Researcher: The serine in the Asp-Ser-Ile motif stands out at this site, since it is where such proteins typically carry their cofactor. The target is a phosphopantetheine-binding protein from Rummeliibacillus, possibly a single domain, and the design is a 92-residue minibinder.

Target: MTKQELKTLVQEYLDEDLEEVDWTESLLDLGMDSIRMMAIVDDIRVTGINVNFMEFAEKPSLEGWYNAITLHTN

Starting binder: SNYLDDYESVEEFIEEVKELLKDYPRAEIIFKPEGDIDIFIEDKNGNETLLLLIKDEDGRYRLFRYDKETGEEEEITAREIIDIIREIVENN

A model of the two together, with the target as the first chain:
């Protein structure tokens, strides 16, 4: 999964425009919640990448999520 | 009307949850900025349970289990949360 693919996926769940967002900024400050976070984790798992919800919850930013995705990508 | 059943406070309730989970590594309690609390638990088969404590305007907590199949929250009691957690911990 590329950075652009991740940003496009997360954008589906947020009203805020992510195009110029700082990748270290907390998505919770942008309106992300635990239900949408779980849905995003499930969407990523459908692509074959077995990310963990706790990893996403601990570092709830585009950078943190991208790093977790990279670690679980073969 | 009694969101926390026999518990006098959310702090008392969360201390019992922490005690139940003290030796269970596949769980996390997430304290959110506005005071909402999530409890996440994964069993040894990878089944995920997400429990939500949502603070209302009066500072009282409403308690929910998230249902991934429907995308909806089902309101539950504090006792039901304790029973869910205990069953997962005791069987995993």
């Amino acid at each position: 999964m590329t950075k652009q693919e991740l940003k496009t996926l997360v954008q589906e769940y947020l009203d805020e425009d992510l195009e110029e967002v700082d990748w270290t900024e907390s998505l919770l400050d942008l309106g992300m919640d635990s239900i949408r976070m779980m849905a995003i984790v499930d969407d990523i798992r459908v692509t074959g990448i077995n990310v963990n919800f706790m990893e996403f919850a601990e570092k709830p930013s585009l950078e943190g999520w991208y790093n977790a995705i990279t670690l679980h990508t073969n | 009307s009694n969101y926390l059943d026999d518990y006098e406070s959310v702090e008392e309730f969360i201390e019992e949850v922490k005690e139940l989970l003290k030796d269970y590594p596949r769980a996390e309690i997430i304290f959110k900025p506005e005071g909402d609390i999530d409890i996440f638990i994964e069993d040894k088969n990878g089944n995920e349970t997400l429990l939500l404590l949502i603070k209302d305007e009066d500072g009282r907590y409403r308690l929910f289990r998230y249902d991934k199949e429907t995308g909806e929250e089902e309101e539950i009691t504090a006792r039901e949360i304790i029973d869910i957690i205990r069953e997962i911990v005791e069987n995993n």

How do they meet?

Modeller: Every structure here comes from a model, and every effect on binding is predicted from those structures, not measured. The binder lays its sheet against the target's helices. Binder D38 hydrogen-bonds to that serine, S34, while binder F40 rests on target F53 and M54. Binder L50, L52 and Y66 together cover target S34, I35 and M38.

Researcher: The first trial mutates the binder at R26->K/E28->D/K68->N. What happens?

Modeller: It underperforms the start in silico, with no reliable placement on the target. Loop residue R26 grazed target M54, and E28, on the first strand, lay against target M54 and E58. Aspartate keeps the negative charge with less reach, and asparagine cannot replace K68's salt bridge to target D42. Either might matter.

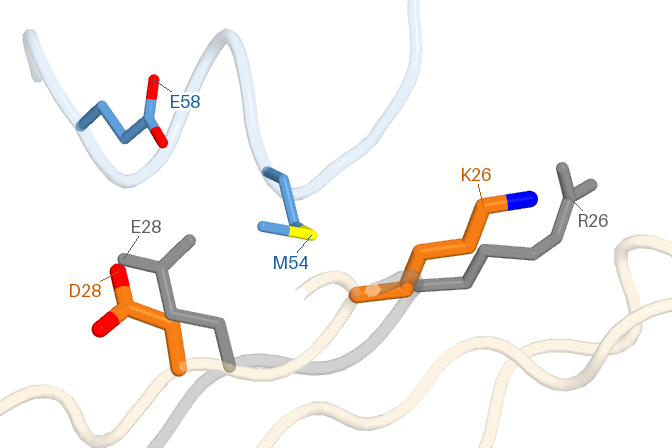
Binder E28->D and R26->K near target M54 and E58, with old side chains gray, new ones orange and target residues blue. Only one of the repeated predictions is pictured each time, with dashes for its possible hydrogen bonds; only those that persist from model to model count as bonds in the text.

Researcher: What about F13->L/A27->Y/F40->Y?

Modeller: This design is far more likely to bind, by the model, and becomes the running best. On the second strand, Y40 keeps the old ring's contacts with target F53 and M54 and adds M38, all hydrophobic partners suited to an aromatic. Binder R26 also settles against target M54, and E28 against target A57. Position 27 still only brushes the target, and helical position 13 has no consistent contact. The credit cannot be divided among these mutations.

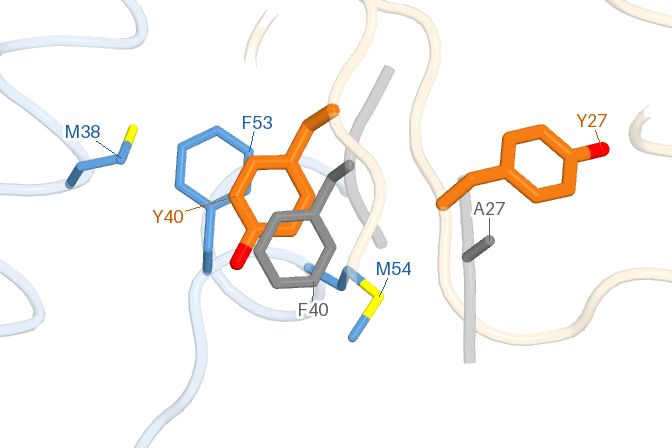
Binder F40->Y and A27->Y with target M38, F53 and M54.

Researcher: And D38->S/Y40->F, both on the second strand?

Modeller: The pair is predicted to be deleterious. Serine still hydrogen-bonds to target S34 but loses the aspartate's close fit against it, and binder E48 leaves target M38. F40 touches the same residues as Y40, so the contacts don't show what the hydroxyl is worth, and neither mutation is isolated.

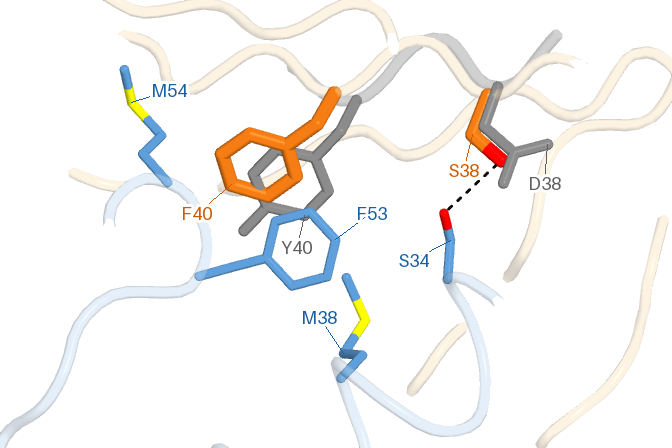
Binder Y40->F and D38->S with target S34, M38, F53 and M54.

Researcher: How does Y27->M/L50->F fare?

Modeller: It underperforms badly in silico, and the model cannot settle on a complex. Y27 hardly met the target, whereas L50, on the third strand, sat against target S34 and M38. A rigid ring may be too bulky there, though both mutations remain suspects.

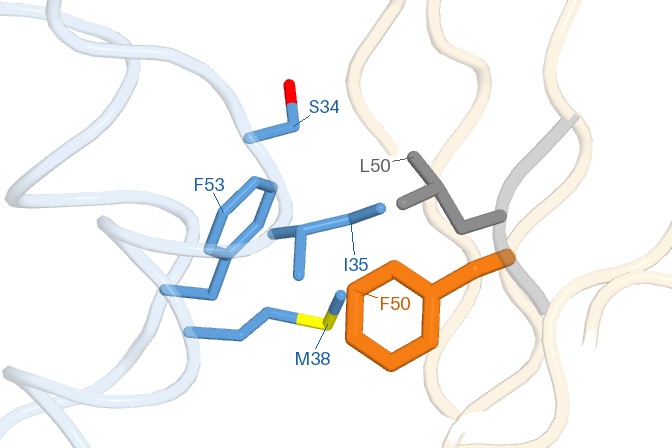
Binder L50->F with target S34, I35, M38 and F53.

Researcher: Next comes P33->A/K68->V, both in loops.

Modeller: The result is much less likely to bind, by the model, and has no dependable binding mode. P33 leaned on target L28, while K68 lay along target M38 and paired with D42. Alanine gives up proline's rigidity, and valine lacks lysine's length and charge, so both edges of the interface may suffer.

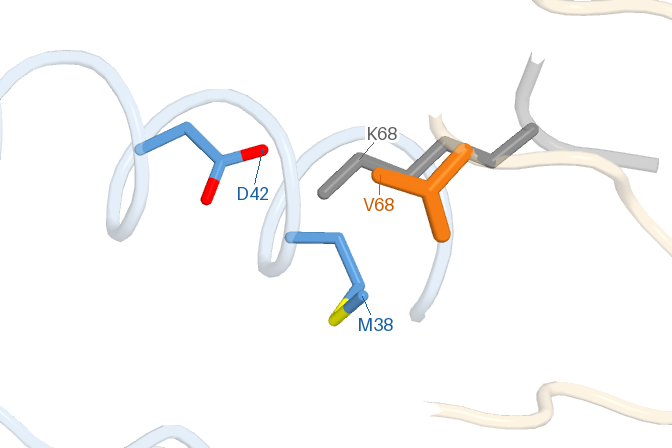
Binder K68->V beside target M38 and D42.

Researcher: What does E42->H/E48->W/L50->I do?

Modeller: It is predicted to be strongly deleterious, leaving the docking uncertain. Binder E42 only skimmed target M54, but E48 and L50 both contacted target M38. Tryptophan's bulk or isoleucine's branching near the backbone could spoil that fit, even with E48's charge gone from beside target D42.

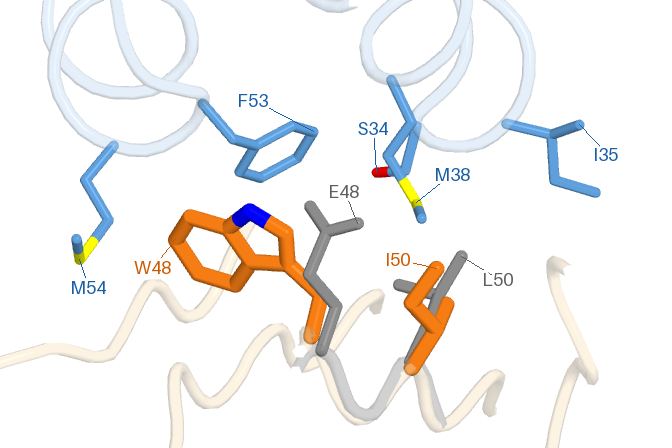
Binder L50->I and E48->W, overlaid on the earlier pose, with target S34, I35, M38, F53 and M54.

Researcher: And R26->Y/E28->H?

Modeller: That is predicted to be neutral, so the running best stands. Tyrosine takes over arginine's contact with target M54. H28 removes a negative charge near target E58 and touches A57 and E58, but leaves M54. The relief and the lost contact may cancel.

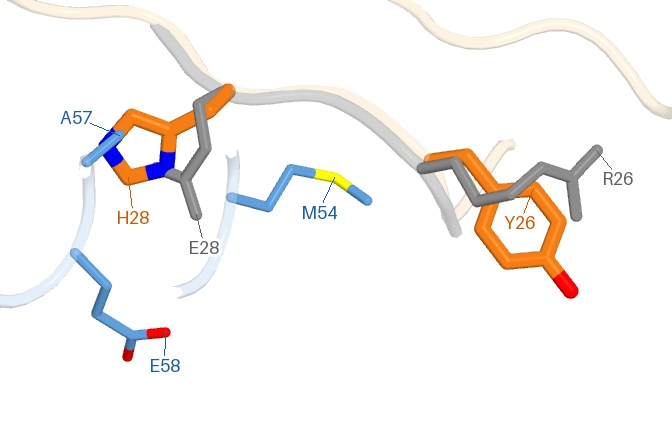
Binder E28->H and R26->Y with target M54, A57 and E58.

Researcher: What comes of Y27->H/E28->V?

Modeller: It outperforms the running best in silico and replaces it. H27 stays marginal, as Y27 was. V28 drops the charge near target E58 and nestles against F53 and A57. Histidine also removed that charge without a net gain, so I suspect the compact hydrophobic fit matters, and valine suits a strand. A contribution from H27 remains possible.

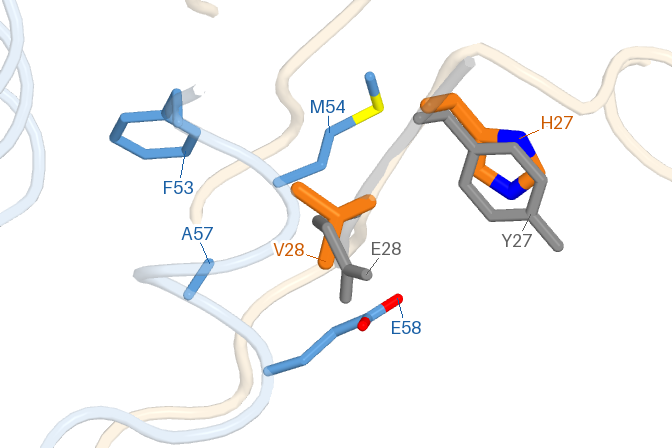
Binder E28->V and Y27->H with target F53, M54, A57 and E58.

Researcher: How about R26->G/E42->D/E48->K?

Modeller: By the model, this one is less likely to bind. Lysine at 48 might seem a good match for target D42, but it finds no stable partner and gives up the glutamate's contact with target M38. The shortened binder residue 42 loses its faint touch on target M54, and glycine may loosen the loop. Binder P33 reaches target D29, evidently without compensating.

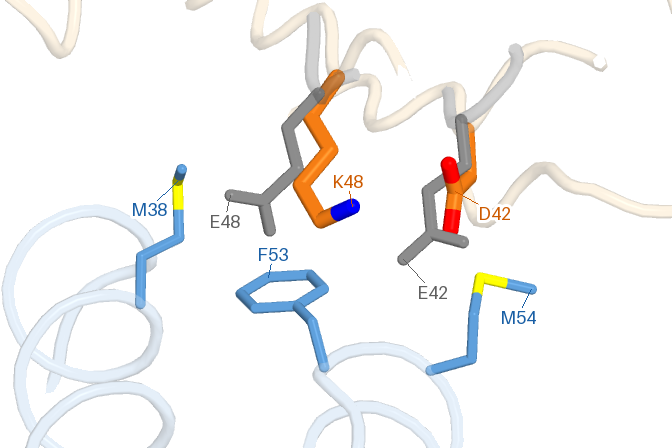
Binder E48->K and E42->D with target M38, F53 and M54.

Researcher: Then there is E42->F/Y66->N/E73->P.

Modeller: It underperforms by a wide margin in silico, with no trustworthy complex. Y66, on the fourth strand, covered target I35 and M38, which a small polar asparagine would do poorly. Binder E42 and E73 were peripheral, but proline removes a backbone hydrogen-bond donor and could disrupt the fifth strand.

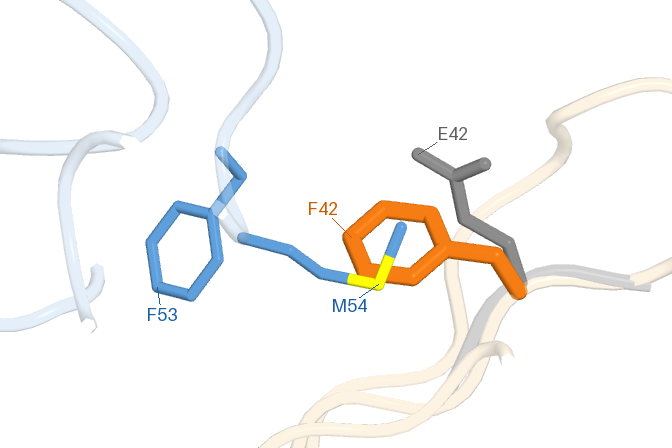
Binder E42->F, overlaid on the earlier pose, near target F53 and M54.

Researcher: What about I54->F alone?

Modeller: It is predicted to be neutral and is not kept. Neither side chain at this third-strand position makes lasting contact with the target, so the larger ring has nothing obvious to add.

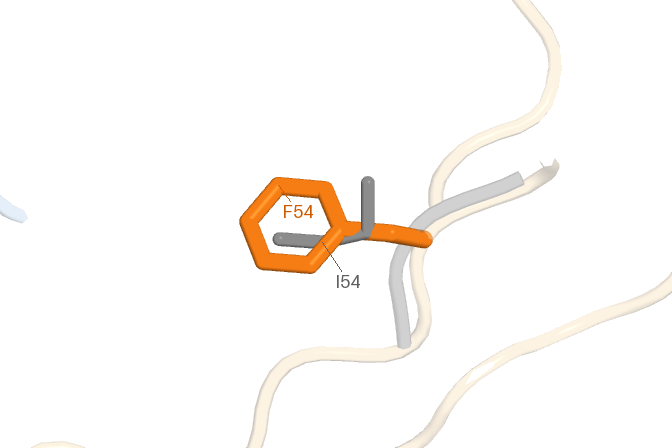
Binder I54->F, with no target residue close enough to be drawn.

Researcher: And R26->Q/L50->V/I88->F?

Modeller: The variant is about as likely to bind, by the model, and the running best stays. Q26 grazes target M54 as arginine did, and position 88, in the second helix, stays off the interface. V50 loses target S34 but holds M38, while binder P33 gains target D29. A smaller hydrophobic residue seems tolerable at 50, so branching alone probably doesn't explain the trial with isoleucine.

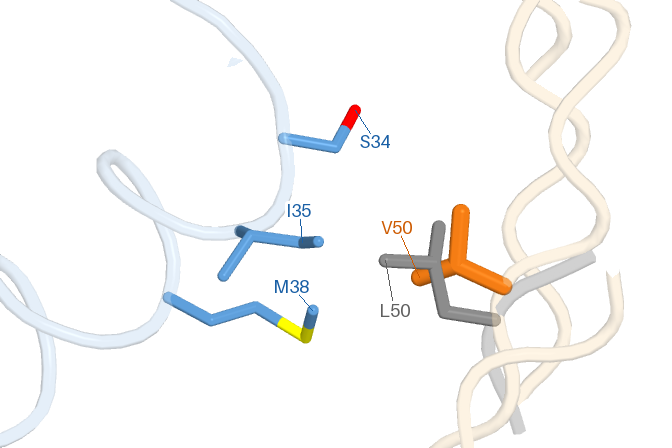
Binder L50->V with target S34, I35 and M38.

Researcher: What does K32->F do?

Modeller: It is predicted to be beneficial and joins the running best. At the end of the first strand, lysine made only glancing contact with target D33. Phenylalanine lies against both target L28 and D33, and neighbouring binder P33 gains target D29. This mutation is isolated, and it suggests that covering the exposed leucine is worth more than a positive charge loosely near an aspartate.

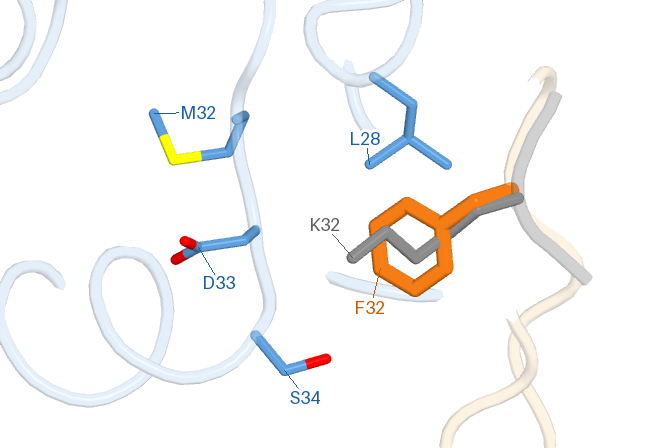
Binder K32->F with target L28, M32, D33 and S34.

Researcher: How does R26->Y/P33->D/L50->Q turn out?

Modeller: The design becomes far less likely to bind, by the model, and its position is unresolved. Y26 appeared earlier in a neutral trial, which points to the other mutations. Aspartate replaces a proline that touched target L28 and acidic D29, risking repulsion, while glutamine brings a polar amide to where leucine met target M38.

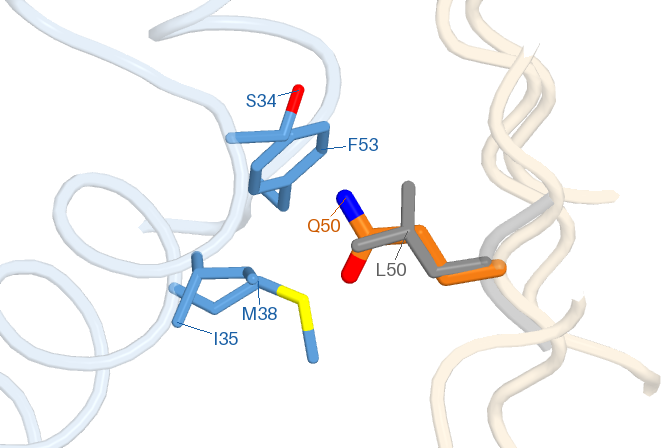
Binder L50->Q, overlaid on the earlier pose, with target S34, I35, M38 and F53.

Researcher: And Y66->F?

Modeller: It performs on a par with the running best in silico and is not carried forward. Both rings sit against target I35, so the hydroxyl appears dispensable here.

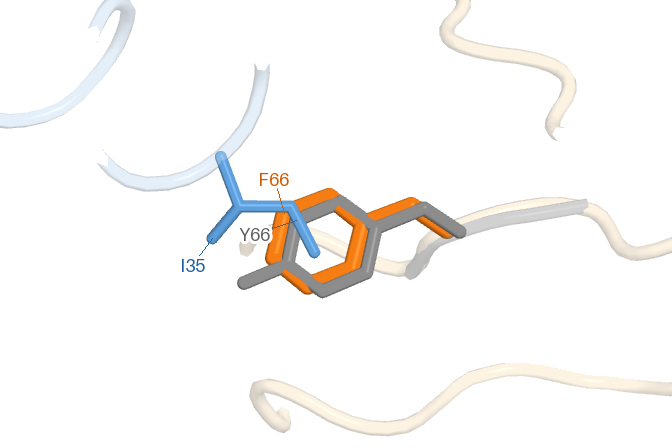
Binder Y66->F beside target I35.

Researcher: What about F32->Y?

Modeller: That mutation is predicted to be deleterious. Tyrosine keeps the contacts with target L28 and D33 and adds hydrogen bonds to the side chain and backbone of S34. However, binder P33 comes away from target L28 and D29. Accommodating the hydroxyl may displace the loop, costing more than the hydrogen bonds return.

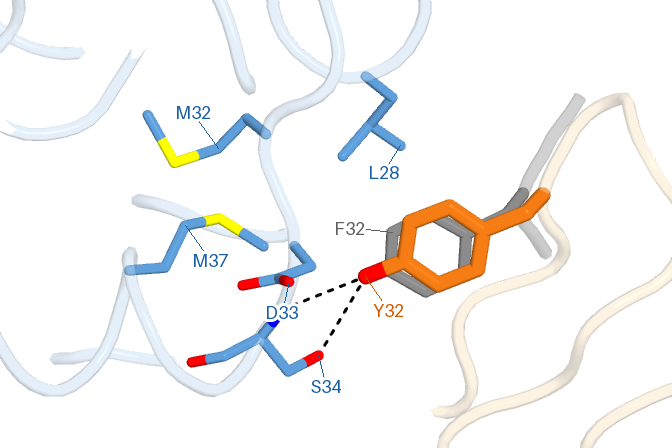
Binder F32->Y with target L28, M32, D33, S34 and M37.

Researcher: Next is P33->E/Y40->K/K68->R.

Modeller: In silico it underperforms severely, and no convincing arrangement emerges. Glutamate brings negative charge toward target D29, and lysine replaces the ring that covered target F53 and M54 with a charged chain. Arginine could in principle keep the salt bridge to target D42, but this combination cannot tell us.

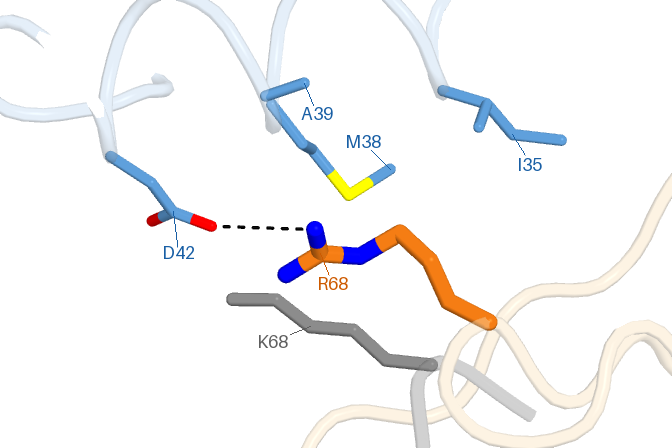
Binder K68->R with target I35, M38, A39 and D42.

Researcher: What happens with H27->E/P33->Q?

Modeller: The predicted effect is strongly deleterious, and the binder shifts on the target. Q33 trades proline's contacts with target L28 and D29 for a hydrogen bond to the backbone of target M32. Binder E27 and I29 now meet target M54, and binder E48 pairs with target R45, but binder V28 loses target F53 and M54. Proline may help hold the original alignment, although it has never been replaced on its own.

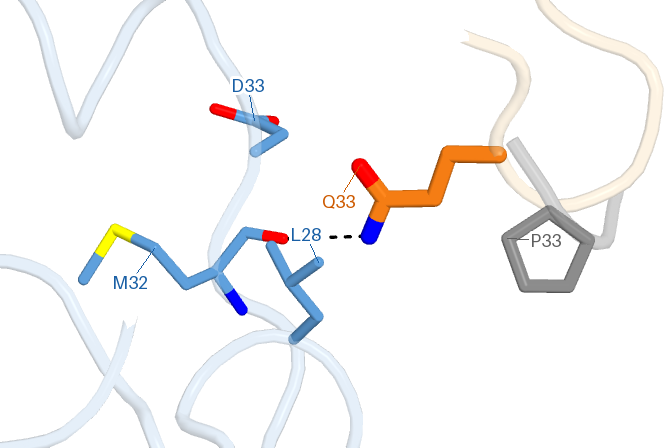
Binder P33->Q, with the old binder laid onto the new pose, near target L28, M32 and D33.

Researcher: And L50->F by itself?

Modeller: It makes the design much less likely to bind, by the model. The ring keeps target M38 and reaches F53 but leaves S34. Binder E48 loses target M38 and R26 loses target M54, though Y66 gains M38. The extra bulk probably disturbs the surrounding fit, which could also explain the earlier result with Y27->M/L50->F.

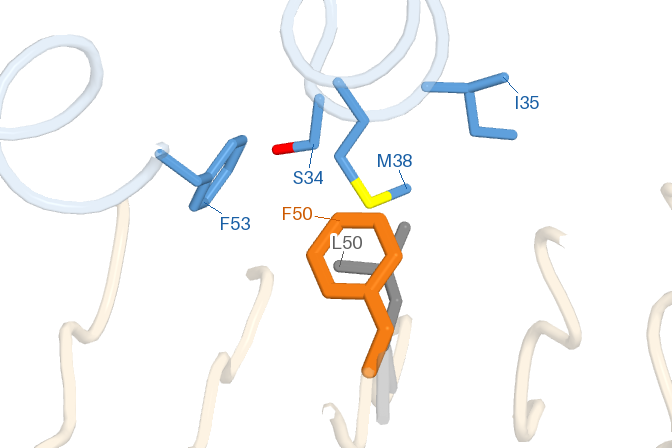
Binder L50->F with target S34, I35, M38 and F53.

Researcher: Which design comes out best overall?

Modeller: The one carrying F13->L/A27->H/E28->V/K32->F/F40->Y. It far outperforms the start in silico, and the model is confident of its interface.

Final binder: SNYLDDYESVEELIEEVKELLKDYPRHVIIFFPEGDIDIYIEDKNGNETLLLLIKDEDGRYRLFRYDKETGEEEEITAREIIDIIREIVENN

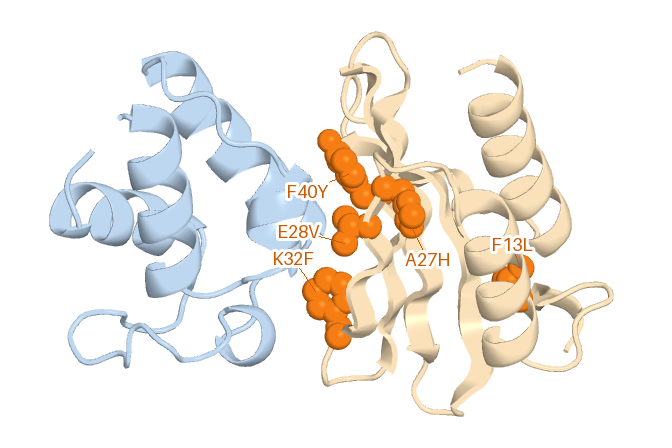
The whole final complex, with the target pale blue, the binder pale orange and side chains that differ from the start as orange spheres.

Researcher: So what does this target want from a binder?

Modeller: The predictions favor closely fitted hydrophobic coverage. Target F53, M54 and A57 are met by compact binder V28 and I30 and aromatic Y40. Target L28 suits phenylalanine at binder position 32 with proline at 33. Target M38 suits a modest aliphatic residue at 50, leucine or perhaps valine, and target I35 accepts either tyrosine or phenylalanine at 66. The preferred designs also retain binder D38's hydrogen bond to target S34 and binder K68's salt bridge to target D42, though neither is tested alone.

The clearest things to avoid in the binder, by the model, are phenylalanine at 50 and tyrosine at 32. Combined mutations also argue against replacing P33, putting charge at 40, or putting polar residues at 50 or 66. Here, a new hydrogen bond or a removed charge clash is not predicted to help when neighbouring packing is lost with it.